User: What kind of surface does this minibinder cover on its target, a DUF6922 domain-containing protein from Chloroflexota?

Target: MRDEASDAEIPISTCWLFPEYNFDLMTAEEFFPVIVERILNRGSWAEIRWLLNRYERERIAAWVQRHGYRRLDKRALHYWCWMLGIQAVHKPPWEIESQAIQ

Starting binder: SSAFQRAVEESPERLRRLMRELRELIEDPGPSPEKEERIVQIGMELIVIYFEVNEEERQKAEDWLRRASREQRRALLEEIEREFEAERRRLAQ

Predicted starting complex, target first:
Amino acid sequence: MRDEASDAEIPISTCWLFPEYNFDLMTAEEFFPVIVERILNRGSWAEIRWLLNRYERERIAAWVQRHGYRRLDKRALHYWCWMLGIQAVHKPPWEIESQAIQ
Amino acid sequence: SSAFQRAVEESPERLRRLMRELRELIEDPGPSPEKEERIVQIGMELIVIYFEVNEEERQKAEDWLRRASREQRRALLEEIEREFEAERRRLAQ
């Protein structure tokens, strides 16, 4: 069978992550924020590997630092901060003063 | 791309005017109710764009902004100004 399976700009297996977009029109460069959000939250191991190979680690880390608090699930945020070496993420000011009941 | 990145690319002069007016209002030593309402009005426009605030968060953000000290307001503005300039530099290369 033909074996050039990895030539798609965005892996076809991720199509289900983007139901509000026309997948055929998406580009990896223009859709970086959406792609990183969906794959870091819900991607398979293979899709995560593609993501980490397609974009620079620093670009992904910067996105997580800037947007991860709002865009990632709590567990995903914790995991990716650990994996990417992120010490603190950006939070809106009204979330910083929120005091958890202890 | 994010709403802030898009706004910087498409409407940089509008963002500059908002940030400049907000800075002038914050640094003006004379307190007045009219100045406070203008600060909140401009600050909320910037907050909505910069943080991508949805309707559920809008009231919380406004409540924070109304209670924020002069220093907190200045710190927020300075953050947005730094990110604006960083994005402009990225677009210029």

Advisor: It covers a patch of helices and loops where aromatic rings and prolines lie among charged side chains. None of these binders has been made or assayed, so structures and binding effects alike are predictions.

User: Binder Ser11, in a loop, has no steady target contact. What is the expected effect of p.Ser11Glu?

Advisor: Essentially none is expected. Glutamate also makes no lasting contact, and the starting design stays.

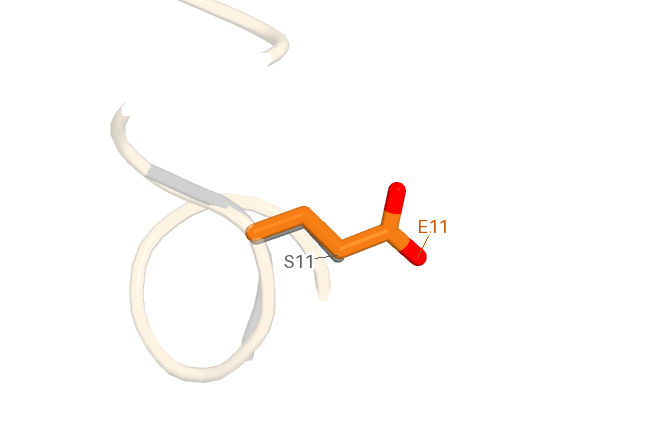
Close-up of p.Ser11Glu, old side chain gray and new orange, with no target residue (otherwise blue) near enough to draw. These views use one predicted model apiece and draw its polar contacts as dashes; only those that persist from model to model count as bonds in the text.

User: Binder Arg73, in helix 5, also lacks a steady partner. Does p.Arg73Lys tend to improve or spoil binding?

Advisor: Neither, in the predictions. Lysine keeps the charge and likewise leaves the target alone, so it is not adopted.

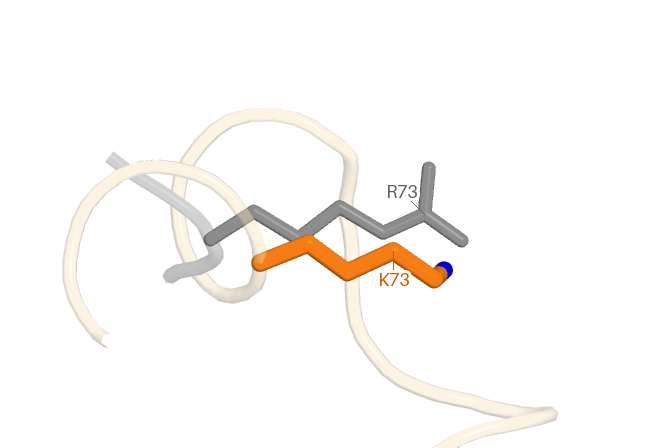
Close-up of p.Arg73Lys, with no target residue near enough to draw.

User: Does p.Ser1Asp, at the binder's unengaged N-terminus, make the association less stable?

Advisor: No, predicted stability is about the same. Aspartate finds no steady partner either, and serine stays.

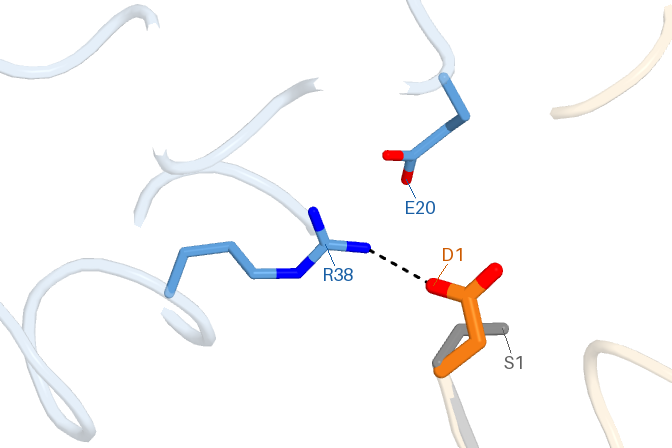
Close-up of p.Ser1Asp with target Glu20 and Arg38.

User: Binder Leu76, in helix 5, makes no lasting target contact. What should p.Leu76Lys do?

Advisor: It is expected to diminish binding. The mutant has no reliable bound arrangement. Perhaps leucine supports the binder's own helix packing, which a charged side chain would disturb.

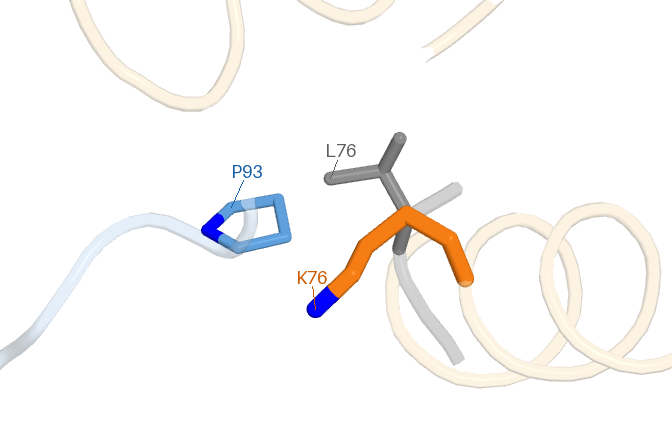
Close-up of p.Leu76Lys with target Pro93.

User: Binder Glu79, in helix 5, hydrogen-bonds to target His90. Does p.Glu79Met improve or spoil binding?

Advisor: It is predicted to spoil it. The binder's placement becomes uncertain, plausibly because methionine cannot replace that hydrogen bond.

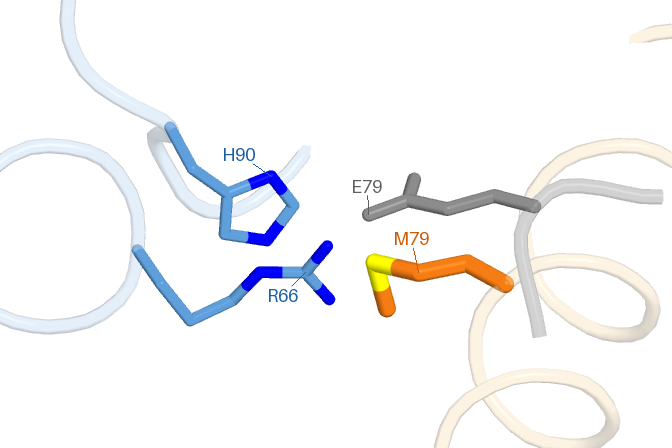
Close-up of p.Glu79Met with target Arg66 and His90.

User: Binder Tyr50 in helix 3 grazes target Arg66, Ala61 in helix 4 rests on target Trp94, and Glu79 bonds to target His90. Do p.Tyr50Phe, p.Ala61Val and p.Glu79Tyr together destabilize the association?

Advisor: Yes, it is predicted to be less stable, and no dependable pose emerges. Losing Glu79 may contribute, as in the previous mutant, but the replacements cannot be separated.

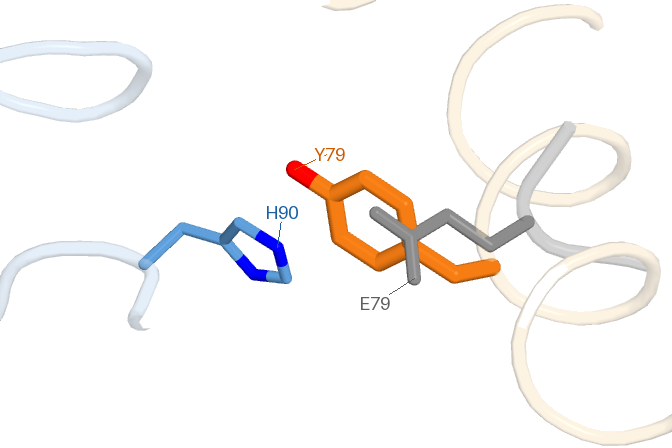
Close-up of p.Glu79Tyr with target His90.

User: Binder Ser1 is unengaged, while Lys60 and Ala61 in helix 4 lie against target Trp94, the lysine also pairing with target Glu95. What is expected of p.Ser1Glu, p.Lys60Asp and p.Ala61Val?

Advisor: Diminished binding is expected, and the mutant cannot be placed with confidence. Aspartate might repel target Glu95, or the branched valine might fit poorly, but neither is tried alone.

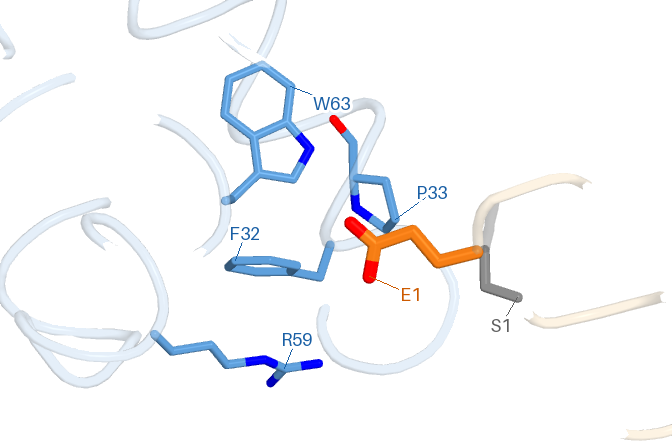
Close-up of p.Ser1Glu, overlaid on the earlier pose, with target Phe32, Pro33, Arg59 and Trp63.

User: Binder Ser1, Asp63 in helix 4 and Arg82 in helix 5 all lack steady target contacts. Do p.Ser1Met, p.Asp63Arg and p.Arg82Glu help or harm?

Advisor: They greatly improve predicted binding, making this the best design so far. Met1 lies against target Glu20, Glu82 forms a salt bridge with target Arg66, and Arg63 stays unengaged. The pose shifts: binder Tyr50 and Phe51 settle against target Arg70, Tyr50 adding a hydrogen bond, while Phe51 leaves target Pro93 and binder Val53 leaves target Trp94. An acid at position 82 plausibly suits this arginine-rich patch, though no single replacement can take the credit.

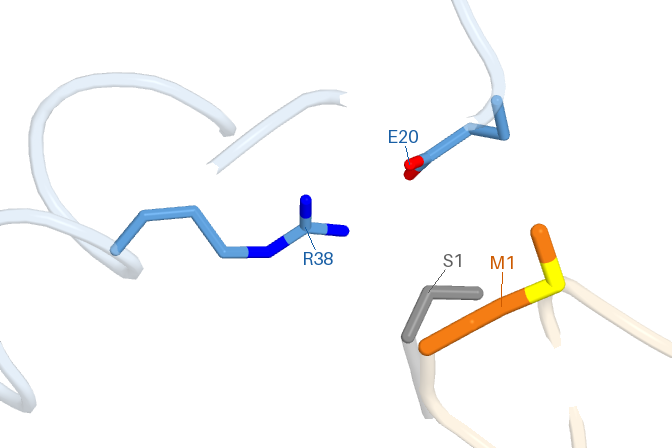
Close-up of p.Ser1Met with target Glu20 and Arg38.

User: Binder Phe51, in helix 3, now touches target Arg70, Pro92 and Trp94. Does p.Phe51Leu make the association less stable?

Advisor: Yes, modelled stability falls. Leucine keeps target Arg70 and Trp94 but loses Pro92, suggesting it is too small for the space.

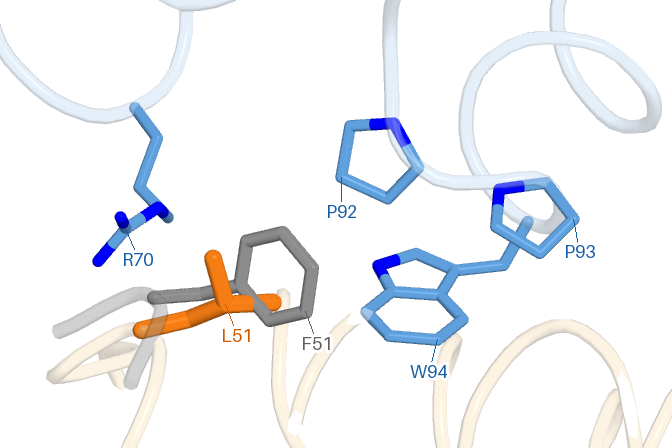
Close-up of p.Phe51Leu with target Arg70, Pro92, Pro93 and Trp94.

User: Binder Ile47, in helix 3, leans on target Trp94. What effect should p.Ile47Leu have?

Advisor: It is expected to weaken binding. Leucine still meets Trp94, while binder Phe51 and Val53 regain target Pro93 and Trp94, respectively. The contacts do not explain the decline.

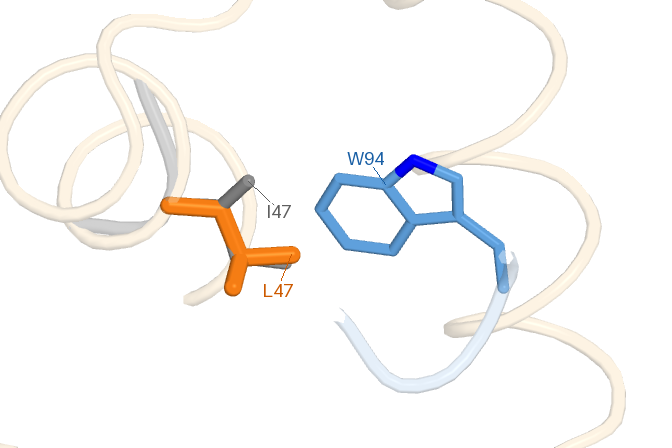
Close-up of p.Ile47Leu with target Trp94.

User: Binder Leu76 still has no steady target partner. Does p.Leu76Arg improve or spoil binding?

Advisor: It spoils predicted binding badly, although arginine reaches target Pro93 and binder Val53 regains target Trp94. With lysine also unfavorable, this position probably needs a hydrophobic side chain, or at least no positive charge.

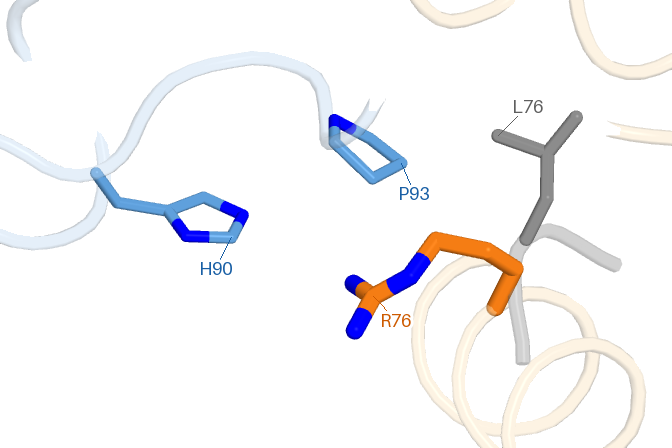
Close-up of p.Leu76Arg with target His90 and Pro93.

User: Binder Ala61 sits against target Trp94. Does p.Ala61Pro destabilize the association?

Advisor: No, it is predicted to become more stable, so Pro61 joins the best design so far. The partner is still Trp94. Proline's ring may fit the aromatic face better, or stiffen this part of helix 4.

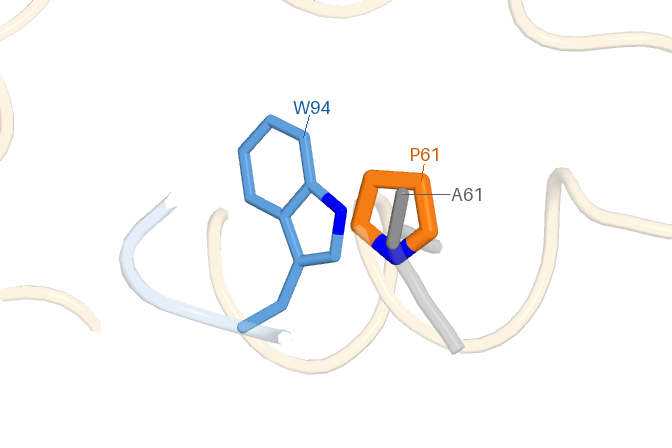
Close-up of p.Ala61Pro with target Trp94.

User: Binder Arg16 in helix 2 and Val48 in helix 3 lack lasting target contacts, while Pro61 touches target Trp94. What is expected of p.Arg16Glu, p.Val48Arg and p.Pro61Ala?

Advisor: Weaker binding is expected. Glu16 and Arg48 find no steady partners, and alanine still touches Trp94. Undoing the favorable proline probably contributes, while the others' share is unknown.

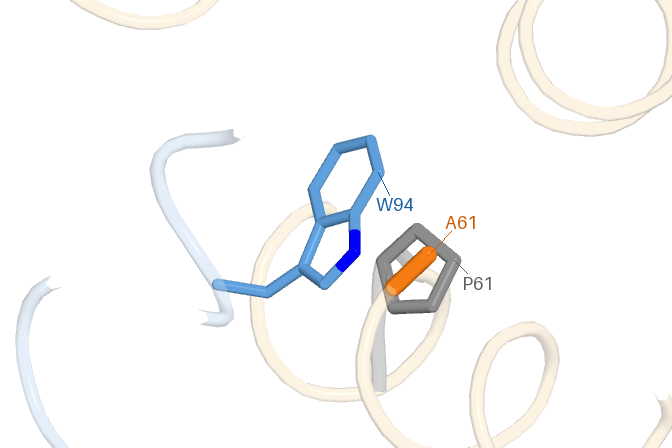
Close-up of p.Pro61Ala with target Trp94.

User: Binder Phe51 lies against target Arg70, Pro92 and Trp94. Does p.Phe51Trp help or harm binding?

Advisor: It is predicted to help, and is carried forward. Tryptophan keeps those partners and adds target Tyr69, His90 and Lys91, so its larger ring apparently fills the site better. Binder Gln5 also settles against target Glu20, and binder Glu79 recovers its hydrogen bond to His90.

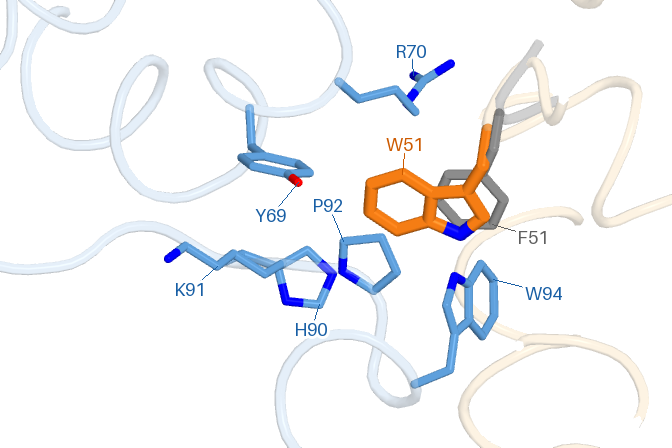
Close-up of p.Phe51Trp with target Tyr69, Arg70, His90, Lys91, Pro92 and Trp94.

User: Binder Glu83, in helix 5, forms a salt bridge with target Arg70. Does p.Glu83Thr make the association less stable?

Advisor: Yes, computed stability drops. Threonine only brushes Arg70, and binder Trp51 loses target His90. The acid's charge and reach both seem useful.

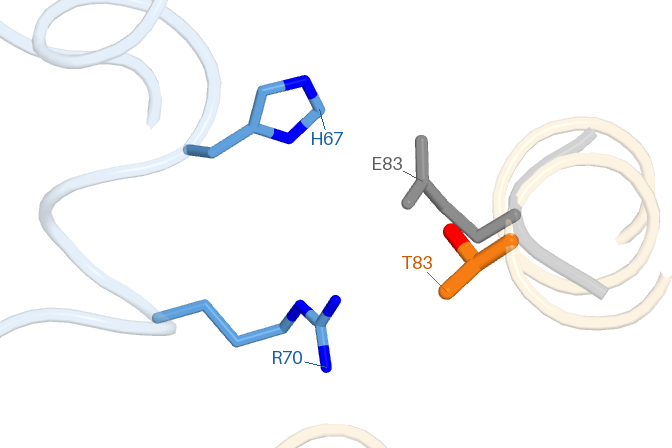
Close-up of p.Glu83Thr with target His67 and Arg70.

User: Binder Glu79 rests against target His90 and hydrogen-bonds to it. What should p.Glu79Asn do?

Advisor: It is expected to diminish binding. Asparagine leaves His90 and merely grazes target Arg66. Binder Trp51 loses target His90 and Lys91, and binder Gln5 no longer rests on target Glu20. Given methionine's result too, this position probably needs both length and a good hydrogen-bond acceptor.

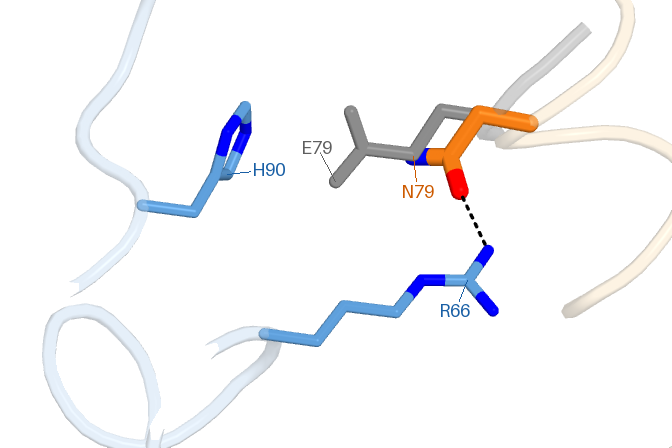
Close-up of p.Glu79Asn with target Arg66 and His90.

User: Binder Trp51 touches target Tyr69, Arg70, His90, Lys91, Pro92 and Trp94. Does p.Trp51Glu improve or spoil binding?

Advisor: It severely spoils predicted binding. Glutamate retains only Pro92 and Trp94. Binder Lys60 gains a salt bridge with target Glu95, while binder Gln5 loses its packing against target Glu20. Even near basic residues, charge seems a poor substitute for a broad ring.

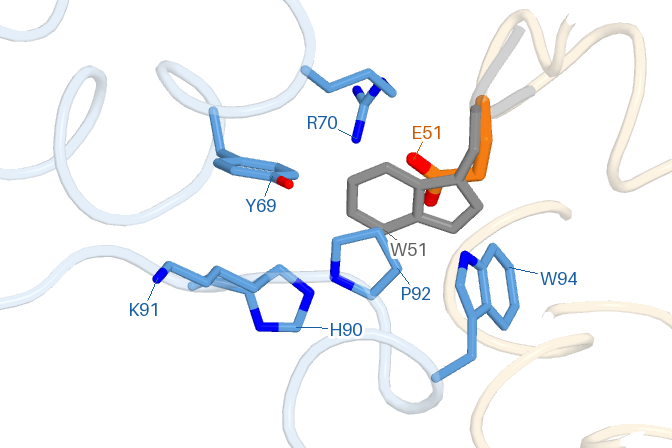
Close-up of p.Trp51Glu with target Tyr69, Arg70, His90, Lys91, Pro92 and Trp94.

User: Binder Phe4 in helix 1 grazes target Arg70, Trp64 in helix 4 covers target Pro93 and Trp94, and Arg90 in helix 5 meets target Tyr21, Phe31 and Val34. Do p.Phe4Met, p.Trp64Tyr and p.Arg90Tyr destabilize the association?

Advisor: Yes, predicted stability declines. Met4 has no steady contact, Tyr64 keeps the same partners, and Tyr90 adds target Pro33. Binder Glu83 gains packing against target Arg70, but binder Tyr50 loses its backbone hydrogen bond there. Binder Gln5 loses its packing against target Glu20 and its hydrogen bond to target Arg38. These losses may outweigh the gains, though no replacement can be singled out.

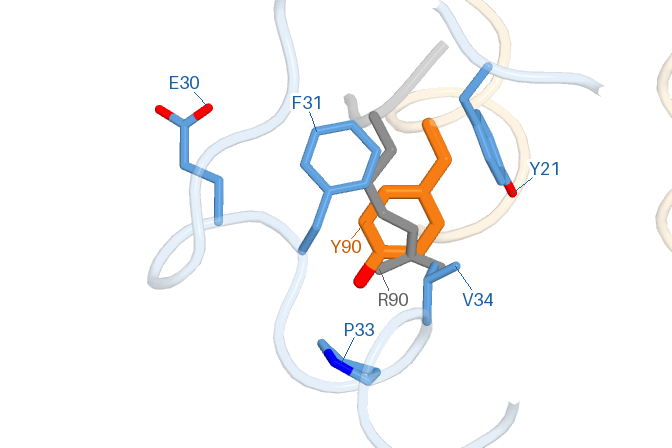
Close-up of p.Arg90Tyr with target Tyr21, Glu30, Phe31, Pro33 and Val34.

User: Which design is best overall?

Advisor: The one carrying p.Ser1Met, p.Phe51Trp, p.Ala61Pro, p.Asp63Arg and p.Arg82Glu. Its predicted binding is far better than the starting design's, and its interface is confidently modelled.

Final binder: MSAFQRAVEESPERLRRLMRELRELIEDPGPSPEKEERIVQIGMELIVIYWEVNEEERQKPERWLRRASREQRRALLEEIEEEFEAERRRLAQ

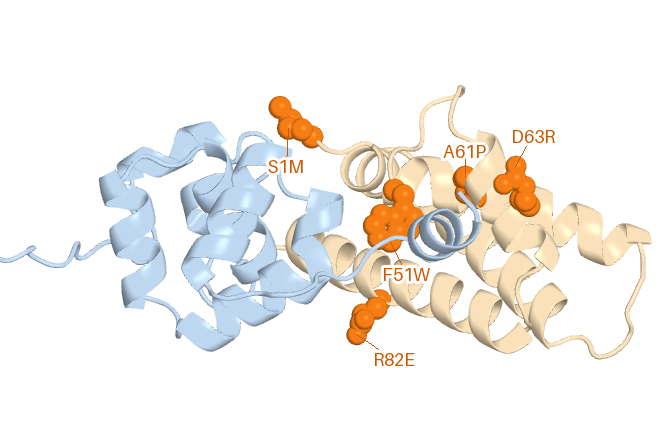
The final complex, target pale blue and binder pale orange, with side chains that differ from the start as orange spheres.

User: What does this target want from a binder?

Advisor: The predictions favor a large aromatic at binder position 51, with tryptophan reaching from target Tyr69 and Arg70 to the stretch from His90 to Trp94. Around target Trp94, they favor isoleucine at binder position 47 and proline at 61, alongside binder Trp64.

Along helix 5, they favor glutamates at 79 and 83, facing target His90 and Arg70. Binder Glu82 pairs with target Arg66, and binder Arg90 covers target Tyr21, Phe31 and Val34, though neither contribution is isolated.

They argue against smaller, nonaromatic side chains at binder position 51, positive charge in place of Leu76, and giving up Glu79 or Glu83.